A threonine on the flagellar protein FliS, from Sphingomonadaceae, offers a binder both its side chain and its backbone for hydrogen bonding. It sits among nonpolar helix residues, with a loop and several charged groups nearby, and this surface is where our nanobody is modelled to dock. All structures and binding effects here are computed predictions, and none comes from experiment.

Target sequence: MQPRTHPAIASQHYRMLELKSRVESASPHGLVGLLYEELIRSLDLVLHSVRKDHNLAGNSHVAKAVSIIVALEGSIDFDAGGDLAPTLARVYAACRKELNEAAKKNDEAKLTEVRDAISDIYYAWQALQPG

Starting nanobody: QVQLQESGGGLVQAGGSLRLSCTTSGFTFSFYIDSWFRQAPGEEREFVGAISSKGGWTDYADSVKGRFTISRDNAKNTFYLQMNSLKTEDTAVYYCAREQYFGNRVVETVWGQGTQVTVSS

In silico complex, binder last:
Amino acid sequence: MQPRTHPAIASQHYRMLELKSRVESASPHGLVGLLYEELIRSLDLVLHSVRKDHNLAGNSHVAKAVSIIVALEGSIDFDAGGDLAPTLARVYAACRKELNEAAKKNDEAKLTEVRDAISDIYYAWQALQPG
Amino acid sequence: QVQLQESGGGLVQAGGSLRLSCTTSGFTFSFYIDSWFRQAPGEEREFVGAISSKGGWTDYADSVKGRFTISRDNAKNTFYLQMNSLKTEDTAVYYCAREQYFGNRVVETVWGQGTQVTVSS
Repeated sequence: MQPRTHPAIASQHYRMLELKSRVESASPHGLVGLLYEELIRSLDLVLHSVRKDHNLAGNSHVAKAVSIIVALEGSIDFDAGGDLAPTLARVYAACRKELNEAAKKNDEAKLTEVRDAISDIYYAWQALQPG
Repeated sequence: QVQLQESGGGLVQAGGSLRLSCTTSGFTFSFYIDSWFRQAPGEEREFVGAISSKGGWTDYADSVKGRFTISRDNAKNTFYLQMNSLKTEDTAVYYCAREQYFGNRVVETVWGQGTQVTVSS
């Protein structure tokens, strides 16, 4: 395989193309899974940032994590829910609120709780879980 | 296919406590959330609280936060609602539910039959 351009630019470009291809071909279940994977990655980067800098003001990984949660909220099919809004909407809203509050306070413990809660839900998406 | 059955409702004095149980049976092949709802006479059914399949995530309506606790025992296929510091406003029929998802779409919500909780002053 031949290098095409500056290595950092080629790596970024490849990652963007791969993500776009996975999103465009994903089933509805697979799309939610992809968003959860990227959310967890962003939260891990937030945790690394708060450990190093103790300052999440303007942190791009916080902003990205919030944007992914908003995307999950916006993709909920309320018409299929009948009488009541799906409880999943509350899950996403709670995660977004807790993330924003913990980031403002640079609260590593609370950020870890948010990341772990997301991870618990994500693994339920992937497979049947032993009871 | 999934079946839910509540138990533990009854009459209790204000300030008292009560624990509801919801026993589940059958298979769930998709992502799901287990929850408690309640309905007072003449009111719409309202959310009380929810718990993830492994119990690591919970959320509550503001009106019950700090007083009610949801937990689960997956070895018994049961989840619970512990209700403390009960108020007359908590009088309702309480329902457990399992919401099953494919992607972000609810594919099925299974409800229990409901159990009456009455809080006397």

Numbering is sequential along each chain and follows no antibody scheme. The threonine is target T87, met by binder I33 in CDR1 and by E99 and Y101 in CDR3. Each design makes one edit to the running best, initially the starting nanobody.

We begin with Y101Q. This CDR3 tyrosine lies against target P86 and L88 and hydrogen bonds to the backbone of T87 and L88. The design is predicted to bind far more weakly, and no reliable complex emerges. Glutamine can form hydrogen bonds, but probably lacks the reach and flat packing surface needed here.

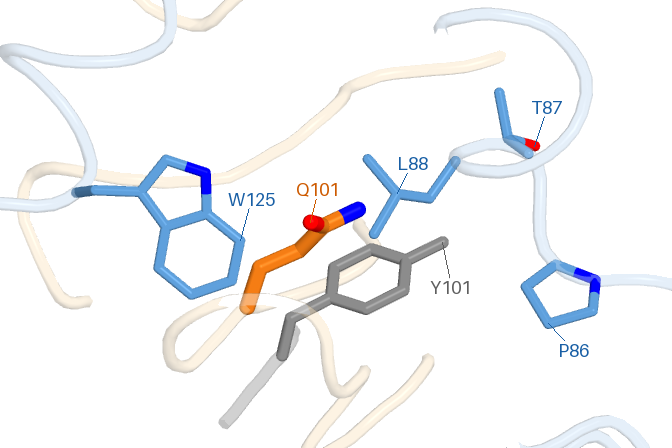
Y101Q is laid onto the earlier pose, with the old side chain gray, the new one orange and target P86, T87, L88 and W125 blue. In every panel, a dashed line is a polar contact in that particular model; only those that persist from model to model count as bonds in the text.

G56R changes a CDR2 glycine that only grazes target D120. This design is predicted to bind more tightly and becomes the running best. The arginine rests against target A117 and forms salt bridges with D116 and D120. Those aspartates lie about a helical turn apart, a spacing that likely suits its broad, positively charged tip.

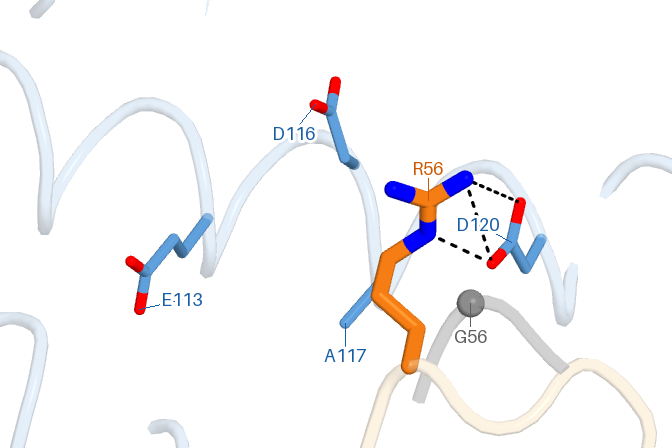
G56R is shown with target E113, D116, A117 and D120.

V106P replaces a CDR3 valine that touches target F78, G81 and P86 and shares a backbone hydrogen bond with D77. Predicted binding is essentially unchanged, so valine stays. Proline has no amide hydrogen and the bond disappears, but its compact ring fits against target D77, A80, G81 and P86, which may compensate.

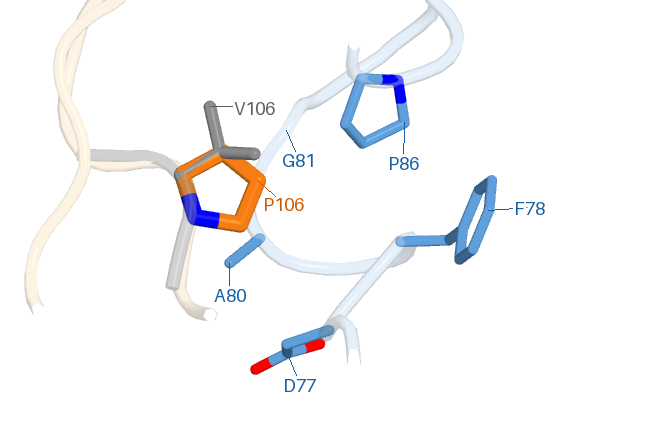
V106P is shown with target D77, F78, A80, G81 and P86.

V106F puts an aromatic ring in place of the same valine, beside target D77 and F78. The result is predicted to bind more weakly. Phenylalanine touches target A80 and P86, while D77 loses both the backbone bond and a salt bridge from binder R105. The ring is probably too bulky to let CDR3 sit close to this loop.

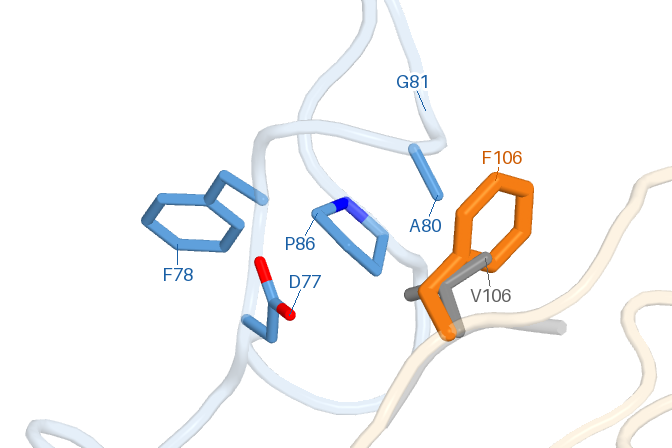
V106F appears beside target D77, F78, A80, G81 and P86.

N104G removes a CDR3 side chain. The asparagine contacts target V32 and I76 and hydrogen bonds to S75, Y92 and the backbones of L72 and D77. Without it, the nanobody is predicted to bind much more weakly and cannot be placed with confidence. Glycine presumably gives up the side-chain bonding network and loosens the loop as well.

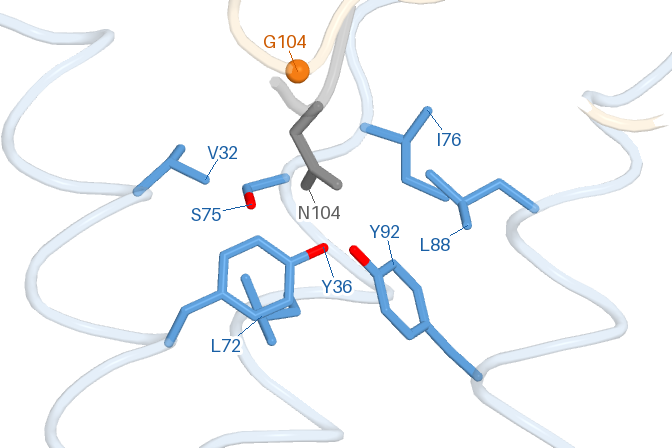
N104G is overlaid on the earlier pose, among target V32, L72, S75, I76 and Y92.

R56K keeps the positive charge at the CDR2 position that bridges target D116 and D120. The lysine version is predicted to bind more weakly, and arginine is retained. Lysine pairs only with D120, and some CDR3 contacts with target D77 and F78 also vanish. The shape of the charged group seems to matter along with its sign.

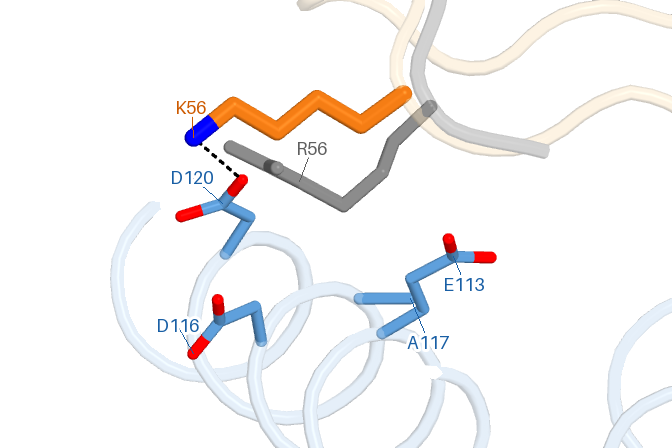
R56K is drawn with target E113, D116, A117 and D120.

G103P alters a CDR3 glycine that lightly brushes target H29 and W125. The design is predicted to bind far more weakly. Proline meets target H29, L128 and P130, but the nanobody shifts, taking binder F31 off target I121 and binder R56 out of its packing against D116. The loop may need a backbone shape that proline cannot adopt.

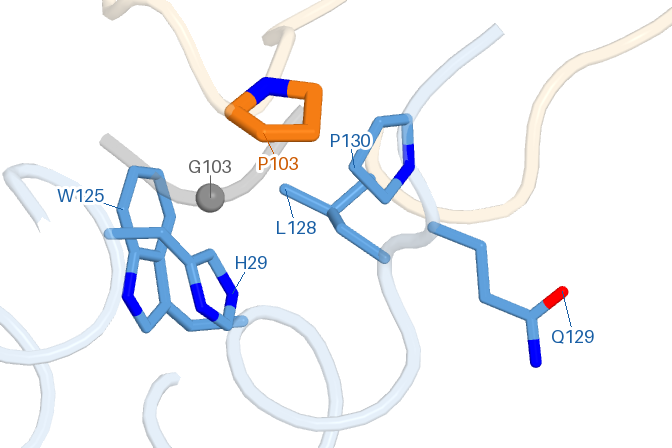
G103P is shown near target H29, W125, L128 and P130, with the old binder laid onto the new pose.

Next door, F102N replaces a phenylalanine resting on target H29. With asparagine, the nanobody is predicted to bind more tightly, and the edit joins G56R in the running best. N102 touches target L128, the backbone of binder N104 gains a hydrogen bond to target Y36, and binder Y101 loses contact with P86. The benefit may be indirect, with a smaller residue letting CDR3 settle differently.

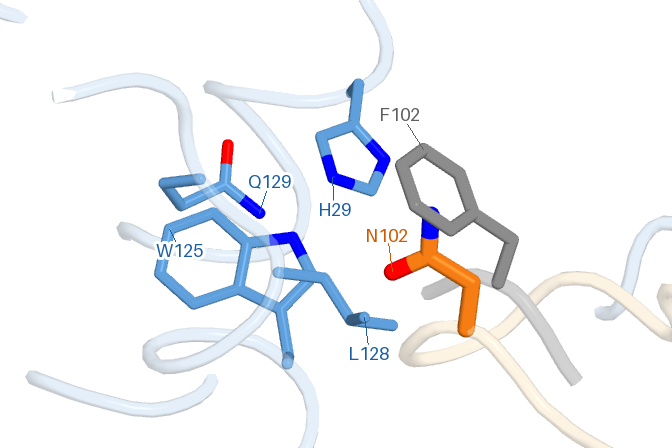
F102N is shown with target H29, W125, L128 and Q129.

In CDR1, F31L exchanges a phenylalanine that contacts target L88, D120 and I121. This version is predicted to bind much more weakly. Leucine keeps I121 but otherwise lies against A124 and W125, and the salt bridge from binder K54 to target D120 is lost. Being nonpolar is apparently not enough, and ring size and shape may count.

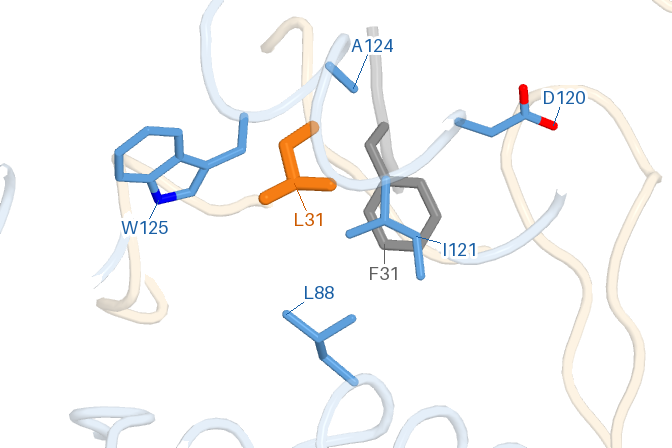
F31L appears with target L88, D120, I121, A124 and W125.

Y101A trims the tyrosine that holds the backbone of target T87 and L88 down to a methyl group. The design is predicted to bind far more weakly, with no trustworthy bound arrangement. Together with the glutamine result, this suggests that the position needs a rigid ring carrying a hydroxyl to the target backbone.

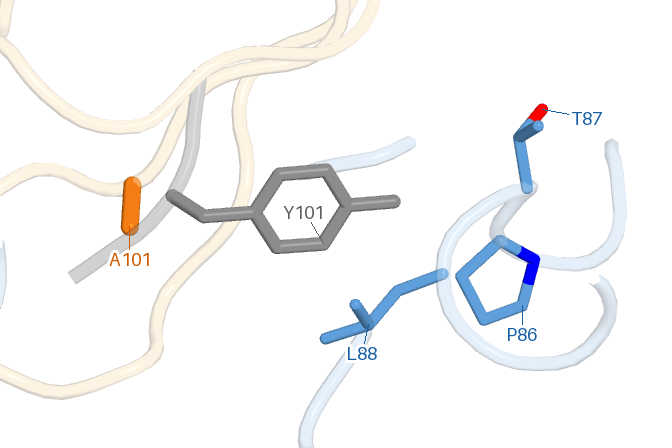
Y101A is superimposed on the earlier pose beside target P86, T87 and L88.

R105M takes the charge off a CDR3 residue lying against target D77. The nanobody is predicted to bind about as tightly as before, so the running best keeps arginine. Methionine still touches D77, and binder V106 picks up target P86. A long neutral side chain seems to serve about as well as a charged one here.

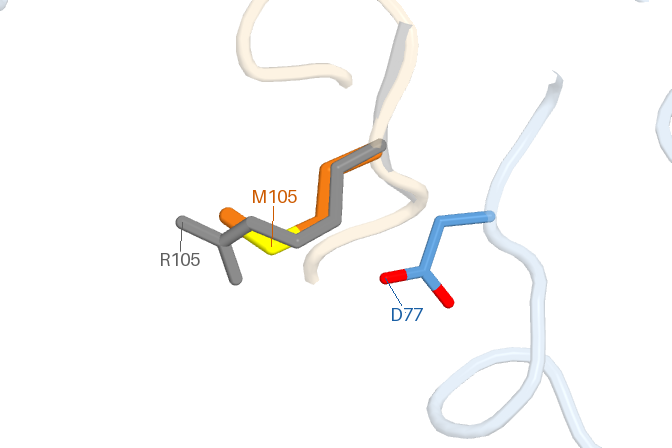
R105M is drawn next to target D77.

F31Y adds a hydroxyl to the CDR1 ring that meets target L88, D120 and I121. Predicted to bind more tightly, this design becomes the running best. Tyrosine keeps D120 and I121, gives up L88 and shows no new hydrogen bond, so the contacts do not explain the gain.

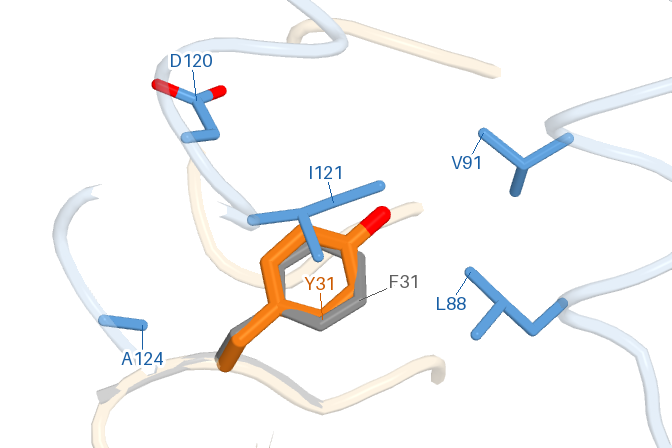
F31Y is shown among target L88, V91, D120, I121 and A124.

V106Y returns to the CDR3 valine, which touches target F78 and G81 and pairs with the backbone of D77. The tyrosine variant is predicted to bind far more weakly, and its placement is too uncertain to read contacts from. Since proline is tolerated while both aromatic residues fare worse, crowding is the likely cause.

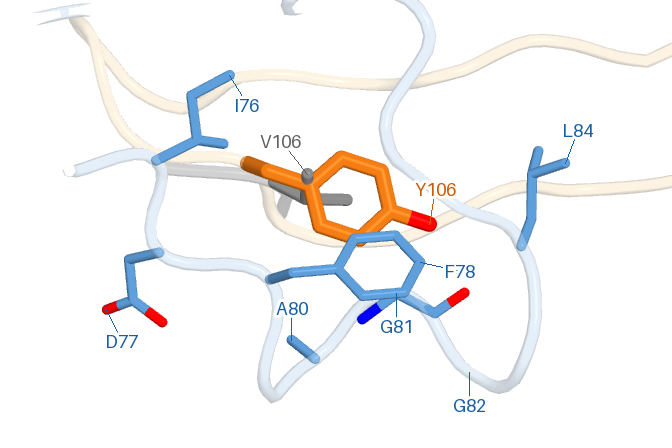
V106Y is laid onto the earlier pose near target D77, F78, A80, G81 and L84.

Y31H swaps the CDR1 tyrosine on target D120 and I121 for a smaller, more polar ring. The design is predicted to bind much more weakly. Like leucine, histidine contacts target I121, A124 and W125, and binder K54 again loses its salt bridge to D120. The shared pattern suggests that a six-membered ring helps seat this region.

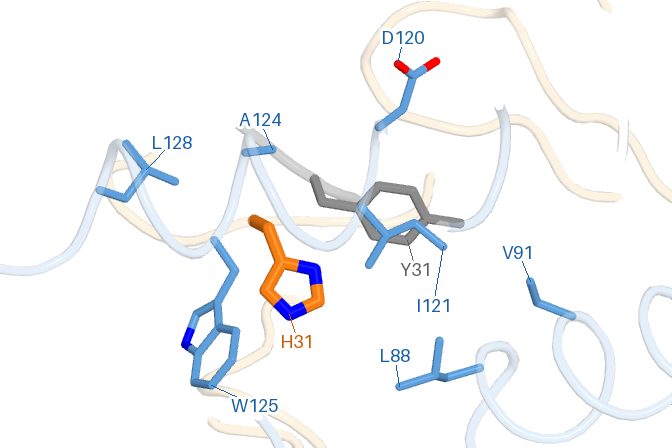
Y31H appears with target D120, I121, A124 and W125.

F29I changes a CDR1 phenylalanine that leans on target L128. Predicted binding hardly moves, and the edit is not carried forward. Isoleucine keeps that contact, although binder S30 leaves target A124. Either nonpolar shape seems adequate here.

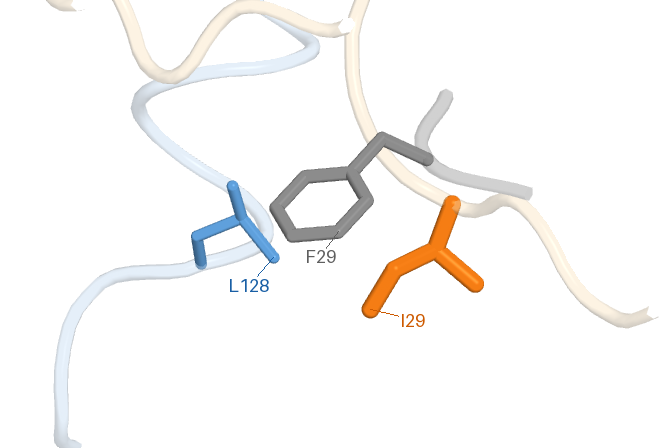
F29I is shown beside target L128.

The best design overall is F31Y+G56R+F102N, which is predicted to bind far more tightly than the starting nanobody.

Final sequence: QVQLQESGGGLVQAGGSLRLSCTTSGFTFSYYIDSWFRQAPGEEREFVGAISSKGRWTDYADSVKGRFTISRDNAKNTFYLQMNSLKTEDTAVYYCAREQYNGNRVVETVWGQGTQVTVSS

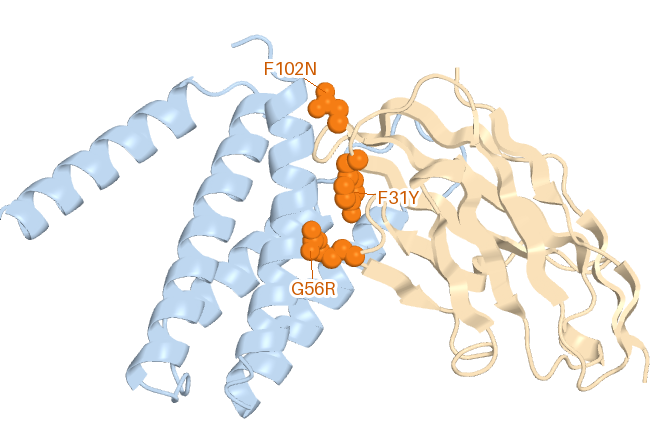
The final complex has the target in pale blue and the binder in pale orange, with the side chains from F31Y+G56R+F102N as orange spheres.

The predictions favor a binder anchored through CDR3, with tyrosine at 101 bonding to the backbone of target T87 and L88, and asparagine at 104 bonding to target L72, S75 and Y92. Along the target helix carrying D116, D120 and I121, they favor arginine at binder position 56 and a six-membered aromatic ring at 31, preferably tyrosine. In the rest of CDR3, they prefer asparagine over phenylalanine at 102, glycine at 103 and a compact residue at 106. Binder positions 29 and 105 accept isoleucine and methionine, respectively. Binder F37 and W111 cover target L84, and binder F47, W57 and D59 meet target R90, but their importance is untested.

For predicted binding, the changes to avoid are stripping down the anchors at 101 and 104, proline at 103, aromatic bulk at 106, smaller side chains at 31 and lysine in place of arginine at 56.